Fitting a nanobody to a barstar family protein

The surface this nanobody covers, on a barstar family protein from Brevundimonas sp., combines exposed aromatic side chains, an acidic helical stretch and neighbouring loops. All structures and outcomes here come from computation, and no affinity has been measured.

Target sequence: MPLRLEIESGKIDGLEDVHDLVAELPGLPIWFGRNLDALSELAYFVKEPLDIVLINSSALERRLGRRDYKALMSTLEDIRDSPNDDPNWQPVTLTLTPLRR

Starting nanobody: QVKLEESGGGLVQAGGSLRLSCAASGRTFSIIAIGWFRQTPGKERELVAAITWRGGNTHYADSVKGRFTISRDNAKSTVYLQMNSLKPEDTAVYYCAAYTLDREWSYWGPGTQVTVSS

Backbone model:
Amino acid sequence: MPLRLEIESGKIDGLEDVHDLVAELPGLPIWFGRNLDALSELAYFVKEPLDIVLINSSALERRLGRRDYKALMSTLEDIRDSPNDDPNWQPVTLTLTPLRR
Amino acid sequence: QVKLEESGGGLVQAGGSLRLSCAASGRTFSIIAIGWFRQTPGKERELVAAITWRGGNTHYADSVKGRFTISRDNAKSTVYLQMNSLKPEDTAVYYCAAYTLDREWSYWGPGTQVTVSS
């Protein structure tokens, strides 16, 4: 069964809240870093495919500010787009749920 | 199927420095991270520092932050622990270990003694 990392923009006031959500994923070592560099390696550390879901993603830039938003999105997109032949790298999907009309 | 071997231990005066090396061989593709642990008699092994194999991301125990530096040379399959400003309480057997695809510290070196005299 895929793991799910759900980032609900309305509940995010900074990157620390994102790192809190990552830390809740099962099986991560206690020494796993709370930063975007560690996040970029997440697919090596999980034992199952990972679904990353951004809920109300249109609001995320306002919640984080432009700098942090760009850094987070660049990190998540790099994880999704990795053409990784490494069998240790778990498959990752990134789904953005737009604003409701 | 990973073999680890430490070197660089020894006797040093307080305030001094040592550099430990951990050479990895065998199926090194399975390594996710290398860690340095230390152990004193009668106590459990303590994680001192870790570095991810591919990304180079580091972790340090609070007791060594600012004094110890972990680094890697993947071309040589070797991880280093630079230990500065050594204190008598740093005296221990230091082990390197490999965090592998099993998501466990599955492979351990035989250990190297570090003794810091006052």

Numbering runs sequentially along each chain, without an antibody scheme. The target presents Pro29 and Trp31 on a loop, Asp37, Ala38, Glu41 and Tyr44 in helical structure, and Phe45, Val46, Lys47, Asp86 and Asn88 on further loops. Every swap is in the binder, and each variant is built on and compared with the template, the best design so far.

Does D102E/W105L damage binding to the target?

Result: It does; predicted binding suffers badly. In the binder's CDR3, Asp102 only grazes the target's Lys47, while Trp105 rests against the target's Trp31. The variant has no reliable modelled placement, so its contacts are unknown. Losing a broad aromatic partner for Trp31 is a plausible cause, though the longer acid at 102 may contribute.

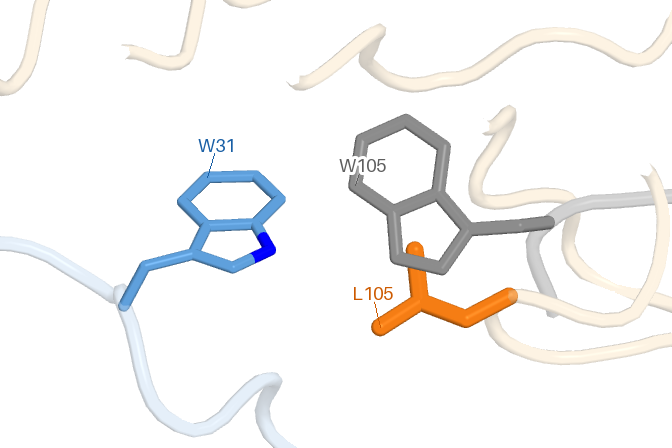
W105L beside the target's Trp31, with the old side chain in gray, the new one in orange and target residues in blue. The close-ups each come from a single predicted structure, whose polar contacts are dashed; some don't hold up in repeat predictions, and the text doesn't count them.

Should we worry that S30I/I32L might wreck binding?

Result: No, it is predicted to enhance it. Both swaps lie in CDR1. Position 30 has no consistent contact with the target before or after, and Leu32 meets the target's Phe45 as Ile32 did. Leucine branches farther from the backbone and may fit the ring more comfortably, but the contacts do not explain the gain. This variant becomes the template.

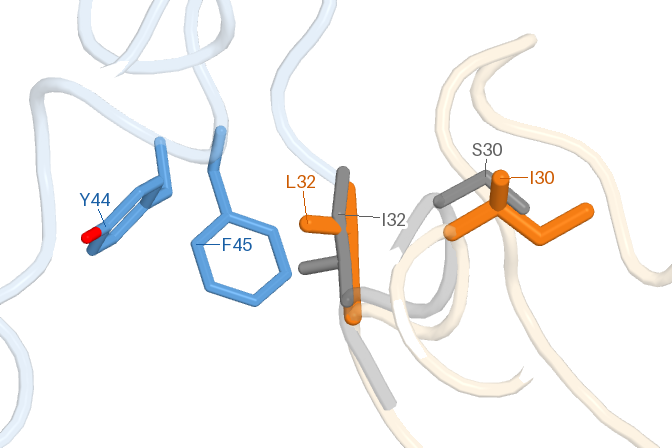
I32L and S30I, with the target's Tyr44 and Phe45.

What is the verdict on L32D/Y99R?

Result: Highly detrimental, by prediction. The binder's Leu32 lies against the target's Phe45, and Tyr99 in CDR3 spans the target's Pro29, Trp31 and Phe45. With both replaced, no dependable complex emerges. Burying charges against these rings probably costs too much in lost hydration.

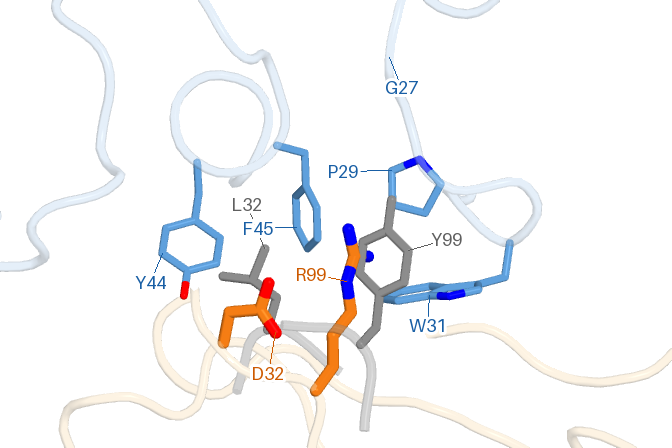
Y99R and L32D, with the target's Pro29, Trp31, Tyr44 and Phe45.

Does G55D/R103W reduce affinity for the target?

Result: Yes, computed affinity falls sharply. In CDR2, Asp55 keeps the backbone hydrogen bond that glycine makes to the target's Glu41, but brings a negative charge against that acid. In CDR3, Trp103 retains contact with the target's Lys47 while giving up arginine's hydrogen bonds to the backbone of Tyr44 and Val46. Repulsion is a likely liability, and the bulky ring may be another. A new contact from the binder's Arg54 to the target's Trp89 does not rescue the variant.

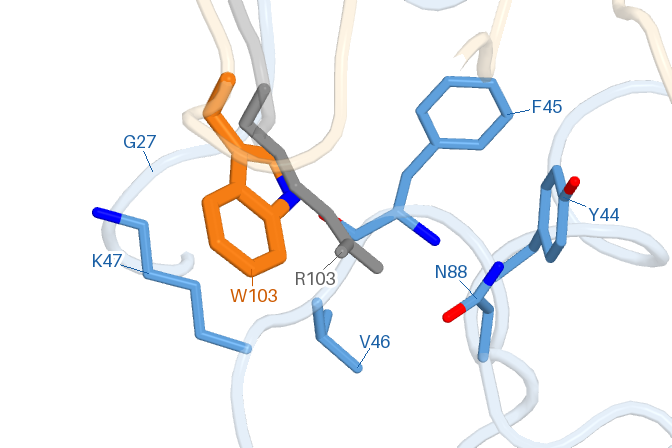
R103W, with the target's Tyr44, Phe45, Val46 and Lys47.

Would F29Y/L32M bind less well than the template?

Result: No, it is expected to bind about as well. The binder's Phe29 scarcely reaches the target's Asn88 in this template, and Tyr29 finds no lasting partner. Met32 keeps the target's Phe45 and adds Tyr44, while the binder's Arg103 gains a hydrogen bond to the Phe45 backbone. A flexible nonpolar chain seems acceptable at 32, but the template stays.

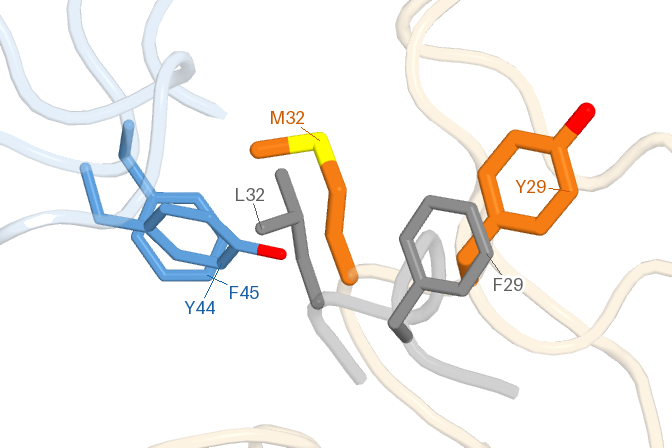
L32M and F29Y, with the target's Tyr44 and Phe45.

Is Y99R/D102S damaging to binding?

Result: It is; modelled binding suffers severely. The binder gives up Tyr99, its cover for the target's Pro29, Trp31 and Phe45, along with Asp102's marginal touch on Lys47, and it can no longer be placed with confidence. Arg99 has now failed with two different companions, which casts suspicion on it without isolating it.

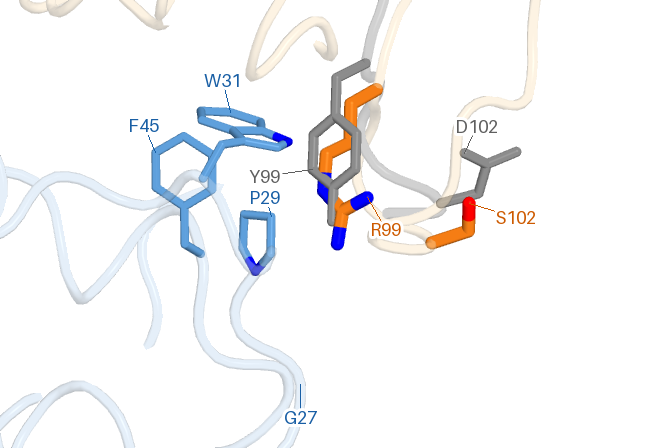
Y99R and D102S, with the target's Pro29, Trp31 and Phe45.

Is there reason to fear L101T/R103L?

Result: No, it should strengthen binding, according to the prediction. In CDR3, Thr101 keeps leucine's contact with the target's Asn88, offering a smaller, more polar neighbour to that amide. Leu103 loses arginine's hydrogen bonds to the target backbone and instead nestles against Phe45, Val46 and Lys47. Nonpolar packing may repay those bonds, and removing a positive charge near Lys47 could help. Both swaps enter the template together.

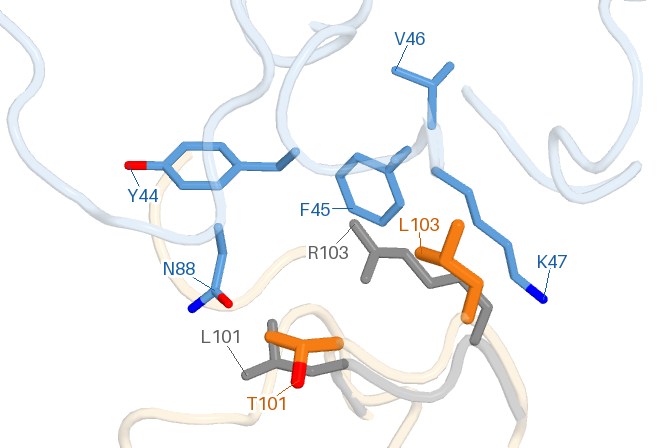
R103L and L101T, with the target's Phe45, Val46, Lys47 and Asn88.

How should we judge F29W/T52D?

Result: Strongly detrimental in the model. The binder's Trp29 makes no stable contact. In CDR2, Thr52 hydrogen bonds to the target's Glu41 and touches Phe45, whereas Asp52 merely brushes Trp31. The binder's Arg54 also loses its salt bridge to Asp86, and its Asn57 leaves the target's Asp37 and bonds to Asn35. An acid so near Glu41 plausibly disturbs the whole loop.

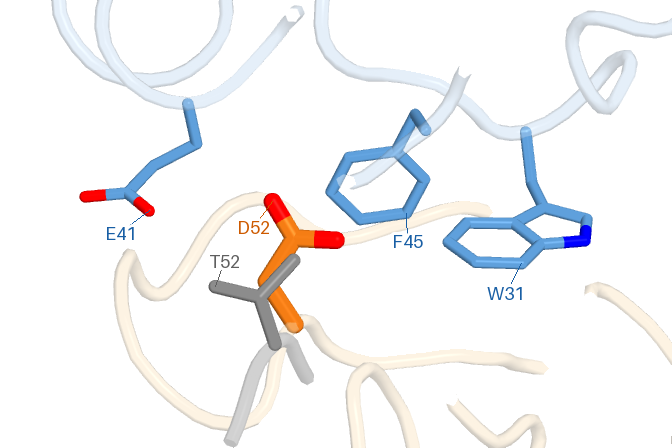
T52D, with the target's Trp31, Glu41 and Phe45.

Does L32N/G55D lower the binder's affinity?

Result: Yes, predicted affinity decreases. The binder's Leu32 now touches both Tyr44 and Phe45 of the target; Asn32 keeps both and hydrogen bonds to the Tyr44 backbone. The backbones of binder Phe29 and Asp102 also gain bonds, to Asn88 and Lys47 respectively. Yet Asp55 again crowds the target's Glu41 with like charge. That repulsion, or a polar amide against aromatic rings, may outweigh the added bonds.

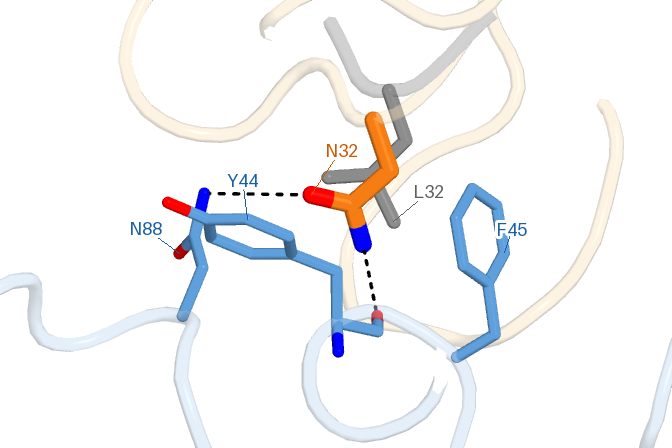
L32N, with the target's Tyr44, Phe45 and Asn88.

Would L32K/Y99V hold the target less well than the template?

Result: Yes, less well, as computed. Lys32 retains leucine's partners on the target, bonds to the Tyr44 backbone and reaches Asn88. Val99, however, loses the target's Pro29 and Phe45 and hardly meets Trp31. The binder's Arg54 and Thr101 also slip off Tyr44 and Asn88. Valine is nonpolar but probably too short to replace a ring, although lysine's charge may share the blame.

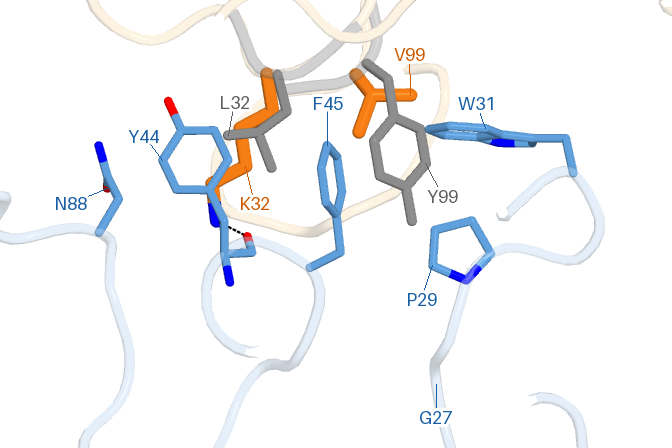
L32K and Y99V, with the target's Pro29, Trp31, Tyr44, Phe45 and Asn88.

Does R54K/Y99D harm binding?

Result: It does; expected binding drops steeply. In CDR2, Lys54 preserves arginine's contact with the target's Tyr44 and its salt bridge to Asp86. Asp99 only skims the Pro29, Trp31 and Phe45 patch that tyrosine covers, and the binder's Leu103 loses Phe45 and Val46. Despite some new contacts elsewhere, a short acid facing a nonpolar patch looks the likelier culprit.

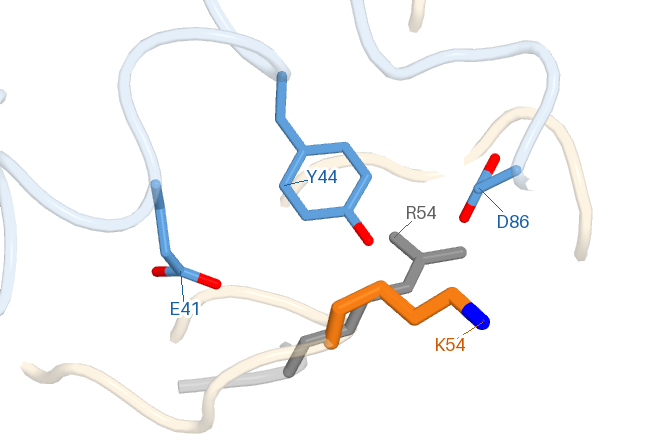
R54K, with the target's Glu41, Tyr44 and Asp86.

Should T52F/H59L worry us?

Result: Yes, binding is predicted to worsen. Phe52 trades threonine's hydrogen bond to the target's Glu41 for wider contact, adding Trp31, Phe32 and Ala38. Leu59 in CDR2 meets Trp31, as histidine does. Meanwhile the binder's Ala50 loses Trp31, and its Asn57 loses hydrogen bonds to Asp37 and Glu41. The large ring may gain its contacts by displacing neighbours, though Leu59 could also be responsible.

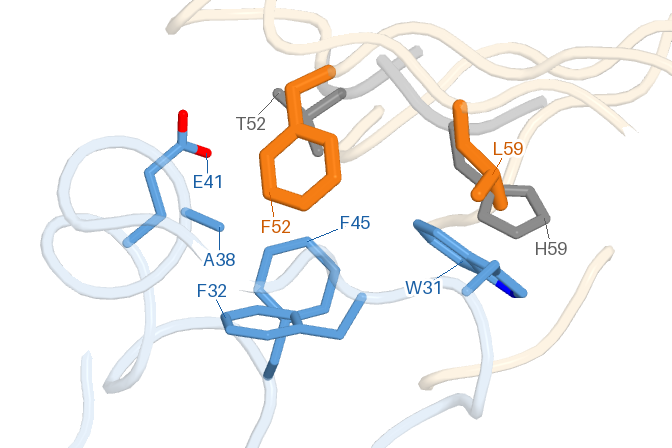
T52F and H59L, with the target's Trp31, Phe32, Ala38, Glu41 and Phe45.

What is the verdict on H59M/T101Y?

Result: Detrimental, the computation says. Met59 stays on the target's Trp31, and Tyr101 keeps Asn88 while adding Tyr44 and a hydrogen bond to Asp86. Those gains do not explain a decline. One clue is that the binder's Ala50 leaves Trp31 in both variants that replace His59, so histidine may help seat that ring.

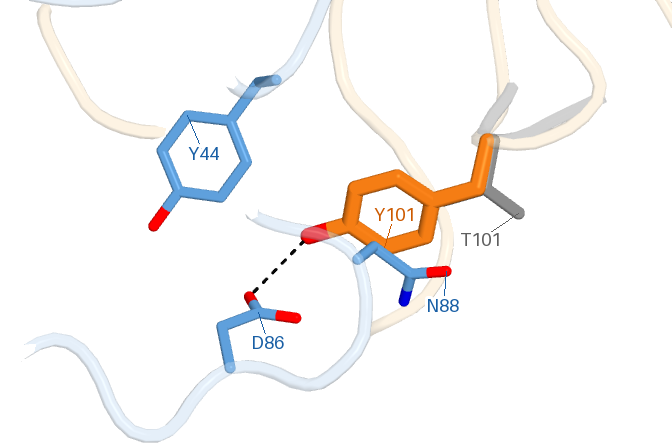
T101Y, with the target's Tyr44, Asp86 and Asn88.

Does L32I/T101L reduce affinity?

Result: Yes, modelled affinity declines. Both swaps restore starting residues. Ile32 still meets the target's Tyr44 and Phe45, Leu101 still meets Asn88, and the binder's Phe29 gains a backbone bond to Asn88. The contacts leave the loss unexplained, but it suggests that Leu32, Thr101 or both contribute to the earlier gains.

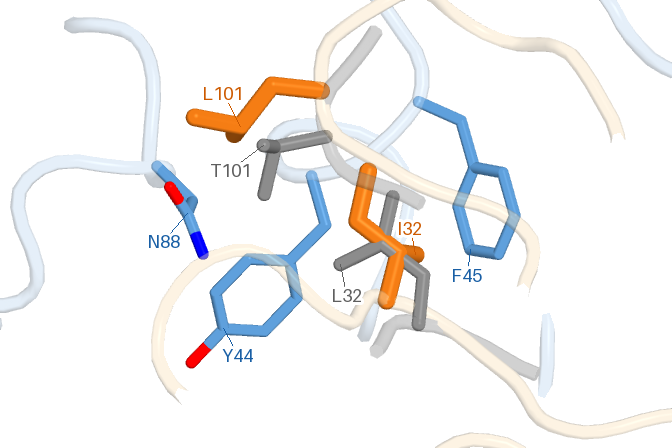
L32I and T101L, with the target's Tyr44, Phe45 and Asn88.

Would T52V/N57W bind less well than the template?

Result: Yes, it is expected to bind less well. Val52 lacks threonine's hydroxyl, loses the target's Glu41 and only just reaches Phe45. In CDR2, Trp57 spreads over the target's Trp31, Phe32, Gly33, Asp37 and Ala38, but gives up asparagine's hydrogen bonds to Asp37 and Glu41. Even the backbone bond from binder Gly55 to Glu41 disappears. The loop seems to lose its anchoring without adequate packing at 52 in return.

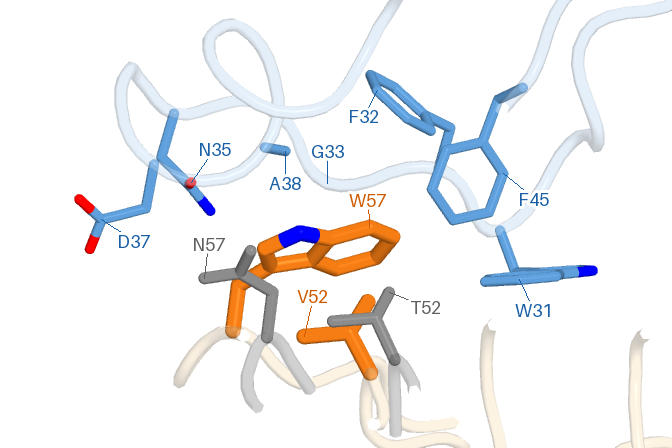
N57W and T52V, with the target's Trp31, Phe32, Gly33, Asp37, Ala38 and Phe45.

Does A33L/N57R damage binding?

Result: It does; predicted binding suffers greatly. Ala33 in CDR1 sits against the target's Trp31, and the binder's Asn57 bonds to Asp37 and Glu41. Arginine might seem suited to those acids, yet the variant yields no trustworthy complex. Leucine may overfill the space beside Trp31, or arginine may be too long for its site.

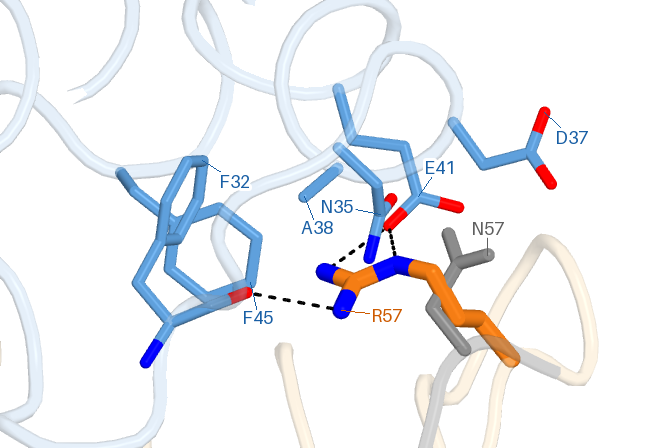
N57R, with the target's Asn35, Asp37, Ala38 and Glu41.

Should we worry that T52L/N57T might spoil binding?

Result: No, binding is predicted to improve. Leu52 gives up the hydrogen bond to the target's Glu41 but fits against Trp31, Ala38, Glu41 and Phe45. Thr57 exchanges asparagine's bonds to Asp37 and Glu41 for a bond to the target's Asn35 and contact with Ala38. The binder's Arg54 loses its salt bridge to Asp86, while Gly55 keeps hold of Glu41. Leucine may offer more reach than valine with less bulk than phenylalanine, though the gain belongs to the pair. Both are carried forward.

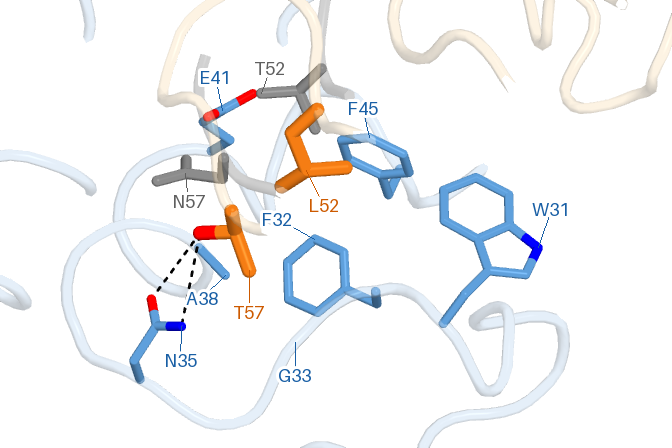
T52L and N57T, with the target's Trp31, Asn35, Ala38, Glu41 and Phe45.

The best design overall carries S30I/I32L/T52L/N57T/L101T/R103L. Its interface is modelled with confidence, and its predicted binding is far better than that of the starting nanobody.

Final nanobody: QVKLEESGGGLVQAGGSLRLSCAASGRTFIILAIGWFRQTPGKERELVAAILWRGGTTHYADSVKGRFTISRDNAKSTVYLQMNSLKPEDTAVYYCAAYTTDLEWSYWGPGTQVTVSS

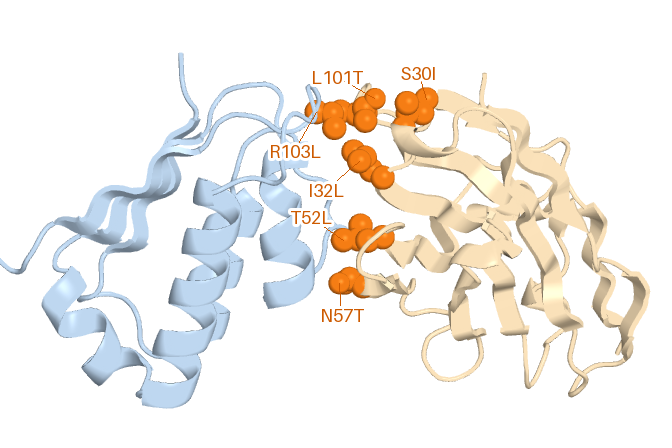
The whole final complex, with the target in pale blue, the binder in pale orange and side chains that differ from the start as orange spheres.

What does this target want from a binder? The predictions favor a close, largely nonpolar cover for its Trp31 and Phe45. The binder's Tyr99 spans both, while Ala33, framework Leu47, Ala50, His59 and Trp105 surround Trp31. Medium-sized nonpolar chains suit binder positions 32, 52 and 103, with leucine at each and methionine apparently tolerated at 32. Small residues serve the polar edges: binder Gly55 bonds to Glu41, Thr57 bonds to Asn35 and Thr101 rests on Asn88, while the longer Arg54 lies on Tyr44.

With the caution that swaps always come in pairs, the predictions argue against acids at binder positions 52 and 55 near the target's Glu41, charges at 32 or 99, loss of the rings at 99 or 105, and extra bulk at 33 or 57. They appear to reward a good fit around the target's aromatic residues more than added hydrogen bonds or salt bridges.